The target is a DUF4398 domain-containing protein from Flavobacterium sp., or possibly one domain of it: MYTNKTTIPAEENATATANQEKAAQHFQKAADHHLEAAKFHKSGEMTKAEDNLKKAVEHSKIAMDLQNEDVKLHEKYKK

The starting binder is a nanobody (VHH): QVQLQESGGGLVQAGGSLRLSCAASGRTSITYYMGWFRQAPGKEREFVAAVDLIEDDTYYADSVKGRFTISRDNAKNTVFLQMNSLKPEDTAVYYCAGATPRADEPTPSEFDYWGKGTQVTVSS

In silico complex, binder last:
Amino acid sequence: MYTNKTTIPAEENATATANQEKAAQHFQKAADHHLEAAKFHKSGEMTKAEDNLKKAVEHSKIAMDLQNEDVKLHEKYKK
Amino acid sequence: QVQLQESGGGLVQAGGSLRLSCAASGRTSITYYMGWFRQAPGKEREFVAAVDLIEDDTYYADSVKGRFTISRDNAKNTVFLQMNSLKPEDTAVYYCAGATPRADEPTPSEFDYWGKGTQVTVSS
């Protein structure tokens, strides 16, 4: 649990802020690609649907890695 | 860590063509952009071209648009720069560079991994 006395050093906090913003950007790209994959499934264009699914998966992996860095940072400064 | 190795540089007459290659090895899964920068003597390193390794979007400096083409071979983690209609002002050391997913723009400060460079010399 955090206490009122716990602080995260300024450099690590700035990195975490940037990581969260970047994670949001990649999650948004993943969501956009999922919508495109759904569109191409409806039209029967299966190669395009799969290409978009693959891009969505790659962006999701990036976003989750950035998210996990912040999880680790919070764990580092908690007791 | 990612290792980048350039090849294909050399001496060419104005109006000629060269194709640069950059092979990436190591933990290439952490690389989001790959691209090319160049540095002429006494000048700052400047952006030339880049490709987004997920979206396949390409980016070019205004000075090379229409003359240079960046492409890649996903199976070999290799990026190419086809340089056509070369001019004496294209003379520089060309560096292959890679950026992690944190990169926002194709500027030198946003790229984390750099090759040793390959010399391109364009004679008039």
């Amino acid at each position: 649990m955090y206490t009122n006395k716990t602080t995260i050093p300024a450099e690590e906090n700035a990195t975490a802020t940037a990581n969260q913003e970047k994670a949001a950007q990649h999650f948004q790209k993943a969501a956009d690609h999922h919508l495109e994959a759904a569109k191409f499934h409806k039209s029967g264009e299966m190669t395009k649907a799969e290409d978009n699914l693959k891009k969505a998966v790659e962006h999701s992996k990036i976003a989750m890695d950035l998210q996990n860095e912040d999880v680790k940072l919070h764990e580092k400064y908690k007791k | 860590q990612v290792q980048l190795q350039e090849s294909g540089g050399g001496l060419v007459q104005a109006g000629g063509s060269l194709r640069l290659s950059c092979a990436a090895s190591g933990r290439t899964s952490i690389t989001y952009y790959m691209g090319w920068f160049r540095q002429a003597p006494g000048k700052e390193r400047e952006f030339v071209a880049a490709v987004d390794l997920i979206e396949d979007d390409t980016y070019y400096a205004d000075s090379v648009k229409g003359r240079f083409t960046i492409s890649r071979d996903n199976a070999k983690n290799t990026v190419f720069l086809q340089m056509n209609s070369l001019k004496p002002e294209d003379t520089a050391v060309y560096y292959c560079a890679g950026a992690t997913p944190r990169a926002d723009e194709p500027t030198p400060s946003e790229f984390d991994y750099w090759g040793k460079g390959t010399q391109v010399t364009v004679s008039s």

Residues are numbered sequentially along each chain, not by an antibody scheme. The site is a helical surface of the target, with lysines (22, 29, 55, 61), histidines (26, 33, 59), acidic residues (Glu58, Asp65, Glu69), polar Gln25 and hydrophobic Ile62 and Leu66. The nanobody meets it with all three CDR loops. Every structure and outcome here is computed by a structural model: plausible, but untested by experiment.

What happens when the binder's Ser29 is mutated to His?

The prediction is essentially unchanged. Neither side chain at this CDR1 position makes steady contact with the target. A backbone hydrogen bond from binder Ala103 to target Lys22 disappears, and the starting design remains the current lead.

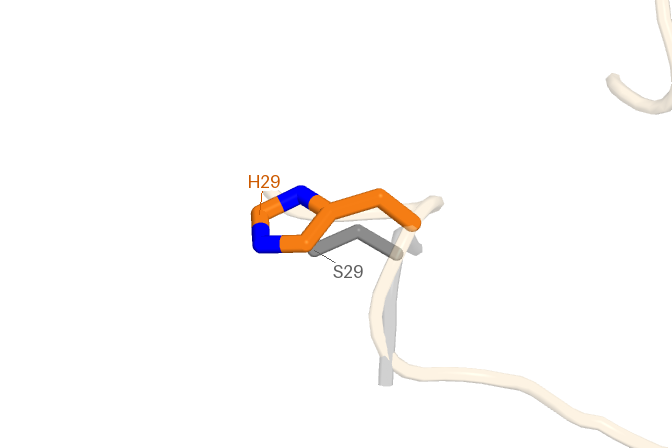
Ser29 to His, with the old side chain gray and the new one orange; target residues, blue in these close-ups, are too distant to appear here. Here and below, any dashes link polar atoms that lie close in one sampled model; the discussion ignores those that don't recur across predictions.

How does Ile54 to Phe, in CDR2, fare?

It is predicted to destabilize the complex severely. Isoleucine lies against target Lys55, Glu58 and His59, whereas the variant has no reliable placement on the target. The larger, rigid ring probably does not fit that space.

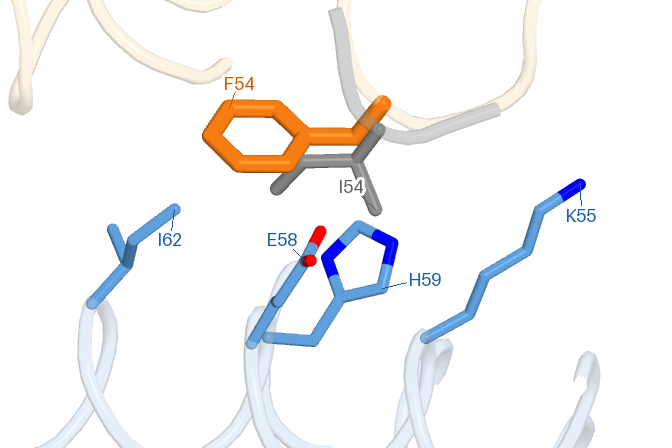
Ile54 to Phe, with target Lys55, Glu58, His59 and Ile62.

What about Asp104 to Thr, in CDR3?

Predicted binding holds steady. Aspartate forms a salt bridge with target Lys22, while neutral threonine simply rests against it. The charge pair seems dispensable, perhaps because water weakens exposed salt bridges.

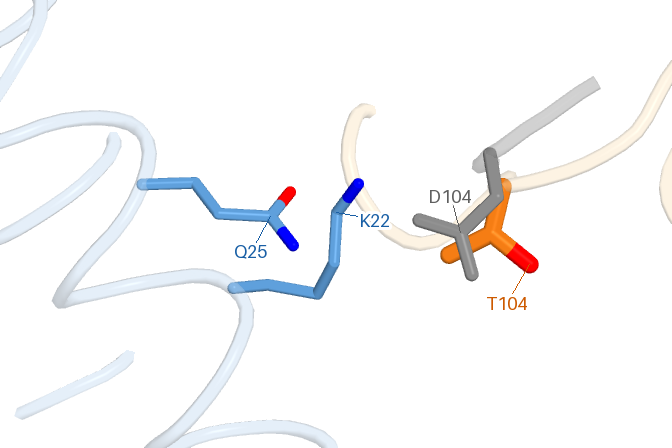
Asp104 to Thr, with target Lys22 and Gln25.

What does Tyr32 to Trp do in CDR1?

The variant comes out level in the prediction. Tyrosine touches target His26 and His59 and hydrogen-bonds to Lys29; tryptophan meets His26 and Ile62 in a shifted pose. Binder Ile30 gains contact with target Asp65, but CDR3 loses contacts with Asn19, Lys22 and Ile62, so gains and losses may cancel.

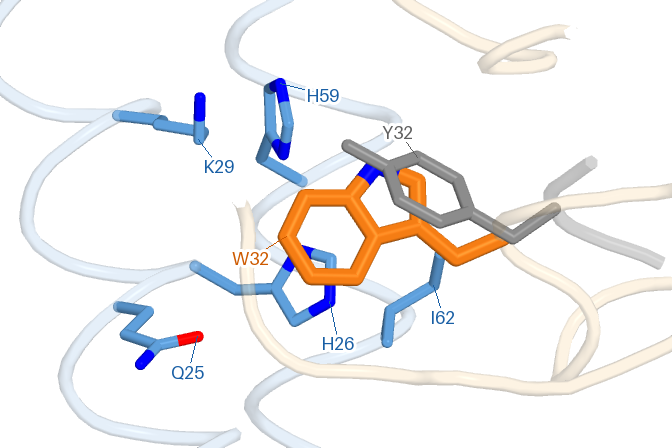
Tyr32 to Trp, with target Gln25, His26, Lys29, His59 and Ile62.

And if Glu55 in CDR2 becomes Ile?

This is expected to hurt badly. Glutamate hydrogen-bonds to target His33 and His59, which a hydrocarbon side chain cannot do. The model finds no convincing pose for the variant, suggesting that these bonds anchor the binder.

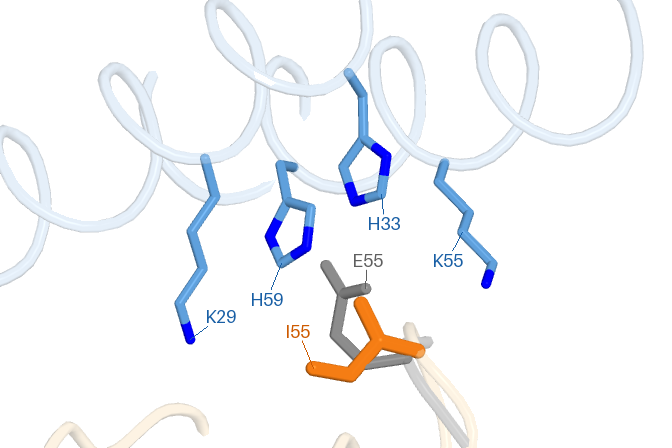
Glu55 to Ile, laid onto the earlier pose, with target Lys29, His33, Lys55 and His59.

What is the effect of Ile54 to Asp?

The variant is predicted to bind far more weakly. Isoleucine's packing against target Lys55, Glu58 and His59 gives way to an uncertain pose. Aspartate offers little nonpolar surface and would put a negative charge near Glu58, both plausible penalties.

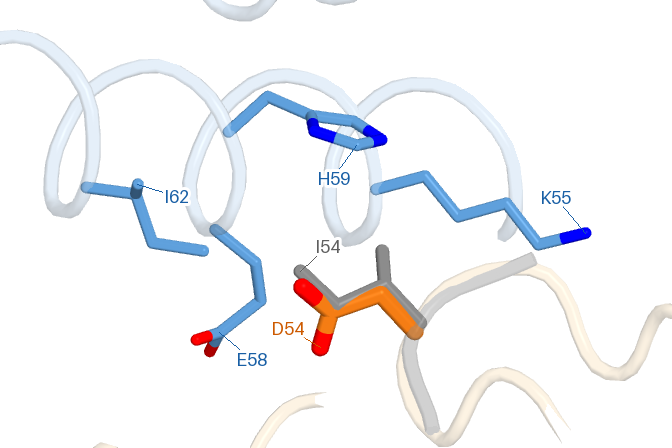
Ile54 to Asp, laid onto the earlier pose, with target Lys55, Glu58, His59 and Ile62.

How do Tyr32 to Phe and Glu55 to Leu work together?

The pair comes out far behind in the prediction. Together they remove the groups that hydrogen-bond to target Lys29, His33 and His59, and no dependable pose remains. The earlier isoleucine result casts suspicion on position 55, but this variant cannot separate the two mutations.

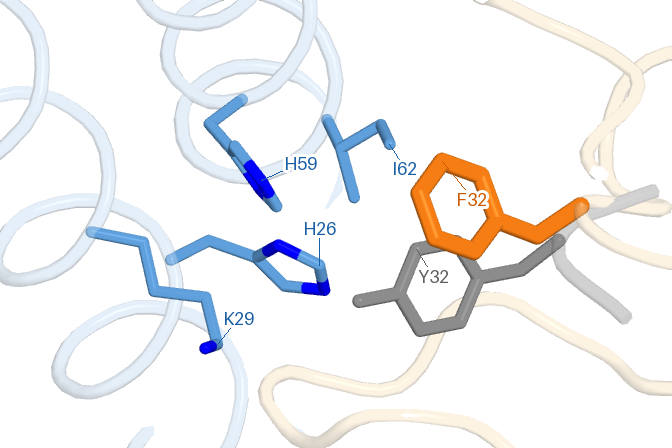
Tyr32 to Phe, one of the two mutations, with target His26, Lys29, His59 and Ile62.

What comes of Tyr32 to Val?

It is expected neither to help nor to hurt. Valine only grazes target Ile62, giving up tyrosine's contacts with His26, Lys29 and His59. The ring apparently contributes less than its contacts suggest.

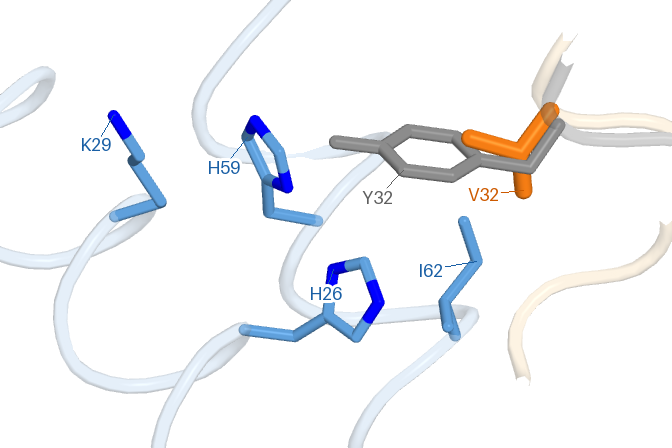
Tyr32 to Val, with target His26, Lys29, His59 and Ile62.

What if Tyr32 to Asp is combined with Arg102 to Pro in CDR3?

Predicted stability stays about the same. Asp32 hydrogen-bonds to target His26 in place of tyrosine's contacts, and Pro102 lies against Gln25, where arginine reached Asn19 and Leu66. As the pose shifts, binder Ile54 gains target Ile62, while Ala103 and Asp104 lose their bonds to Lys22.

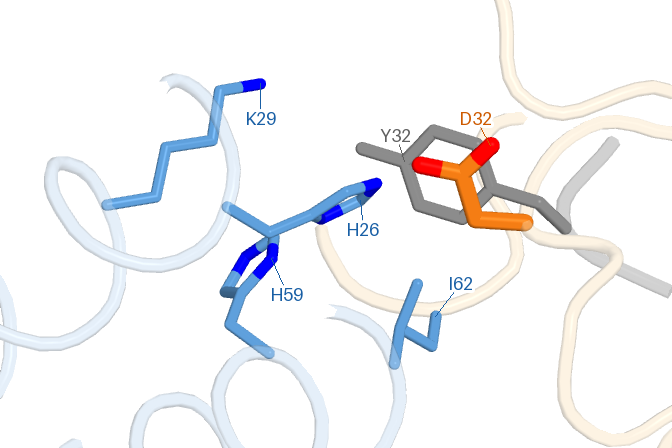
Tyr32 to Asp, one of the two mutations, with target His26, Lys29, His59 and Ile62.

Where does Asp104 to Glu leave the design?

The prediction shows no real difference. The longer acid keeps the salt bridge to target Lys22 and also packs against it, while binder Tyr32 picks up target Ile62. With threonine equally acceptable, position 104 looks tolerant. The starting design is still the current lead.

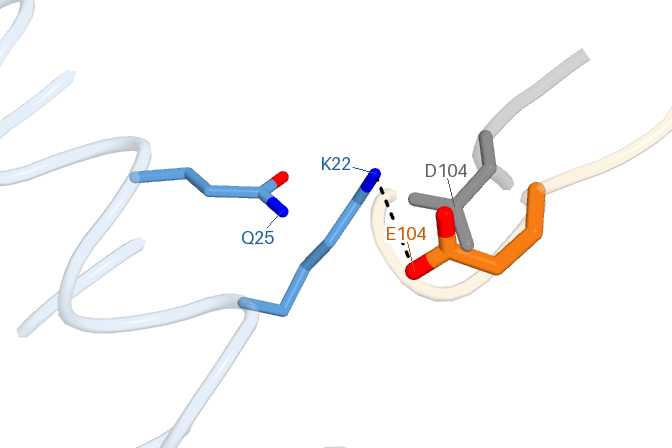
Asp104 to Glu, with target Lys22 and Gln25.

What follows from Ile30 to Met together with Tyr32 to Pro?

These CDR1 mutations are predicted to stabilize the complex, and the variant becomes the current lead. Neither residue at position 30 contacts the target steadily. Pro32 trades tyrosine's contacts for nonpolar packing on target Ile62, the pose shifts, and binder Arg102 loses its hydrogen bond to target Asn19. Proline may stiffen the loop usefully, but the contacts do not explain the gain, and neither mutation can be credited alone.

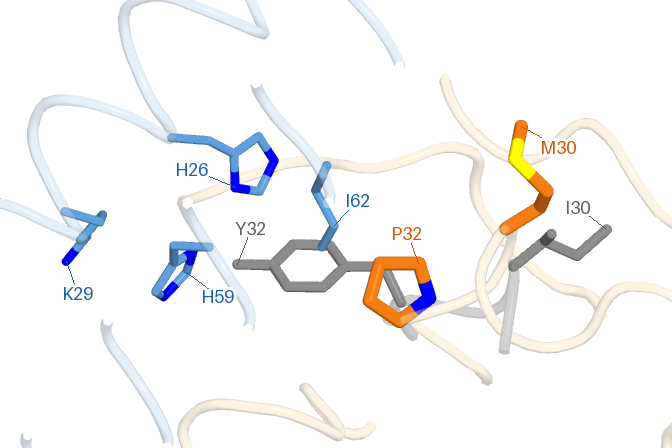
Tyr32 to Pro and Ile30 to Met, with target His26, Lys29, His59 and Ile62.

How does the current lead respond to Ile54 to Trp plus Asp104 to Tyr?

Much weaker binding is predicted, with no trustworthy pose. Asp104 has no steady target contact in the current lead, whereas Ile54 still sits against target Lys55, Glu58 and His59. Crowding at 54 would fit the phenylalanine result, though Tyr104 may contribute.

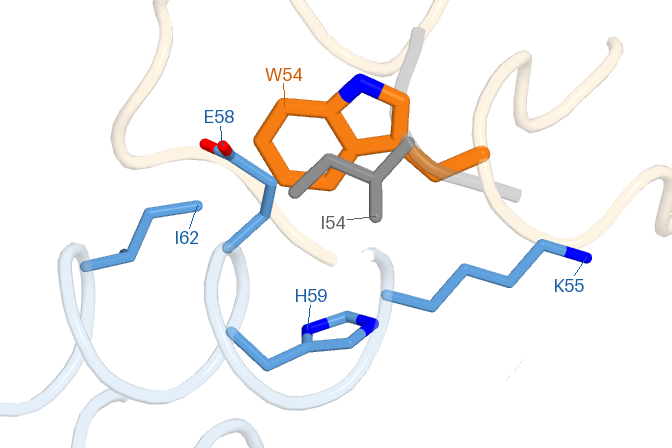
Ile54 to Trp, one of the two mutations, with target Lys55, Glu58, His59 and Ile62.

What does Pro101 to Trp bring to CDR3?

The variant comes out ahead in the prediction and takes over as the current lead. Proline only brushes target Lys22, His26, Ile62 and Leu66; in a shifted pose, tryptophan packs against Lys22, Gln25, His26 and Lys29. Its broad ring likely suits the histidine and the lysines' long carbon stems. Neighboring binder Thr100 also gains packing on target Lys22 and Leu66 and a backbone hydrogen bond to His26.

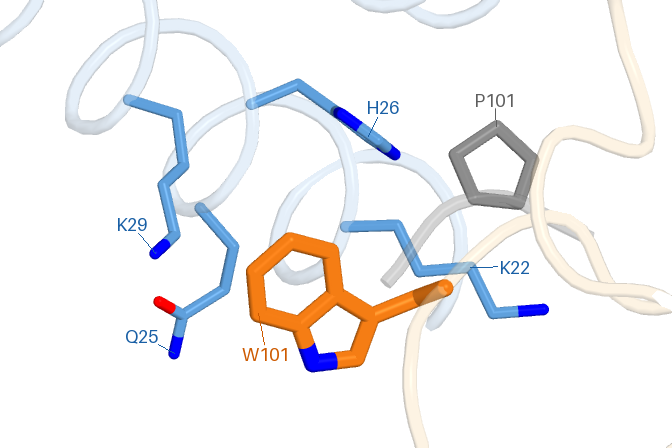
Pro101 to Trp, with the old binder laid onto the new pose, beside target Lys22, Gln25, His26 and Lys29.

What happens with Ser29 to Arg?

It is predicted to bind more tightly, making this variant the current lead. Serine scarcely reaches target Ile62, while arginine lies along Lys61 and Ile62 and forms a salt bridge with Asp65. Length and positive charge probably both matter; histidine, which made no difference in the starting design, is shorter and mostly neutral.

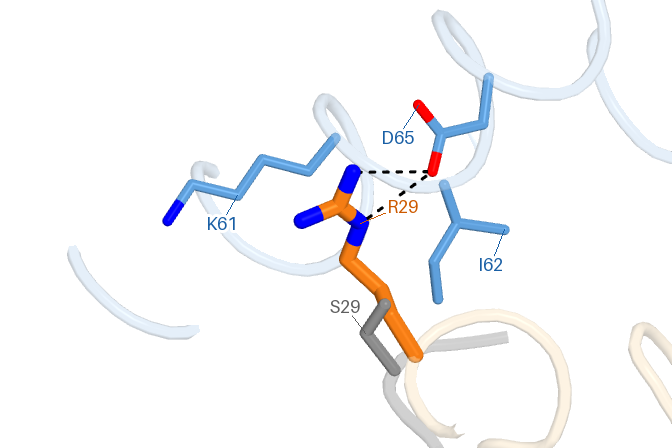
Ser29 to Arg, with target Lys61, Ile62 and Asp65.

What about Pro32 to Tyr, restoring the original residue?

This mutation is expected to hurt, so proline stays. Tyrosine keeps the contact with target Ile62 and adds His26 and His59, but binder Arg27 loses its salt bridge to target Asp65, and Glu55 its packing on His33. Proline's advantage in this design may lie in shaping the loop so that other residues sit well.

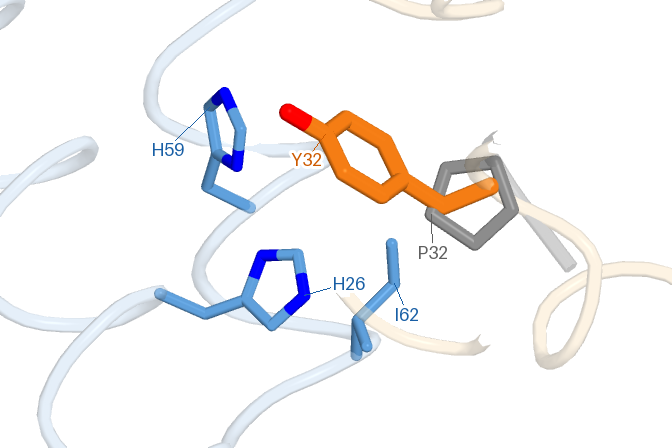
Pro32 to Tyr, with target His26, His59 and Ile62.

How does Ile54 to Val compare?

Predicted binding is about equal, and the current lead keeps isoleucine. Valine, also branched and nonpolar, preserves the packing on target Lys55, Glu58 and His59. The salt bridge from binder Arg27 to target Asp65 is lost here too, so that loss alone probably does not explain the setback with Tyr32.

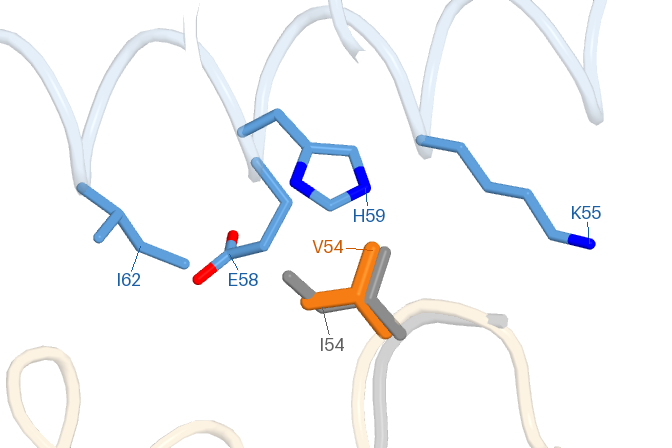
Ile54 to Val, with target Lys55, Glu58, His59 and Ile62.

The best design overall carries Ser29 to Arg, Ile30 to Met, Tyr32 to Pro and Pro101 to Trp. It comes out far ahead of the start in the prediction, with moderate confidence in its modelled interface: QVQLQESGGGLVQAGGSLRLSCAASGRTRMTPYMGWFRQAPGKEREFVAAVDLIEDDTYYADSVKGRFTISRDNAKNTVFLQMNSLKPEDTAVYYCAGATWRADEPTPSEFDYWGKGTQVTVSS

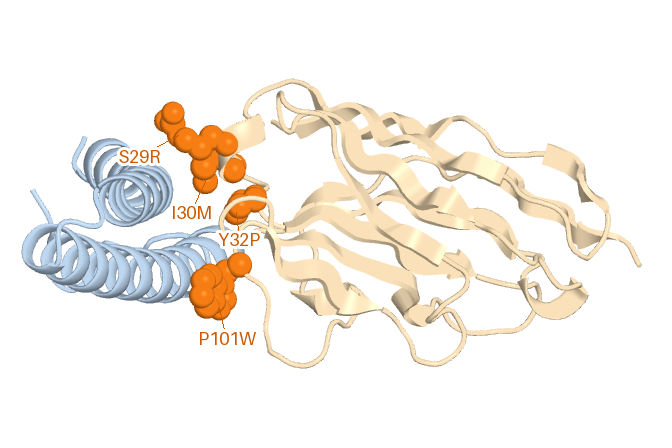
The final complex, with the target pale blue, the binder pale orange and the side chains that differ from the start as orange spheres.

What does this target want from a binder?

In CDR2, the predictions favor a compact, branched hydrophobic residue at 54, against target Lys55, Glu58 and His59. They also favor glutamate at 55, hydrogen-bonded to target His33 and His59 and paired with Lys55. In CDR3, they favor a broad aromatic ring at 101, across target Lys22, Gln25, His26 and Lys29, supported by binder Thr100 and a salt bridge from binder Asp112 to target Lys22.

In CDR1, they favor a long, positive side chain at 29, reaching target Asp65, and proline at 32, on Ile62. Binder Arg27 pairs with target Asp65 and Glu69, and Met30 rests on Asp65 and Leu66, though neither was tested alone. The predictions argue against large rings or an acid at 54, hydrophobic replacements at 55, and a return to tyrosine at 32.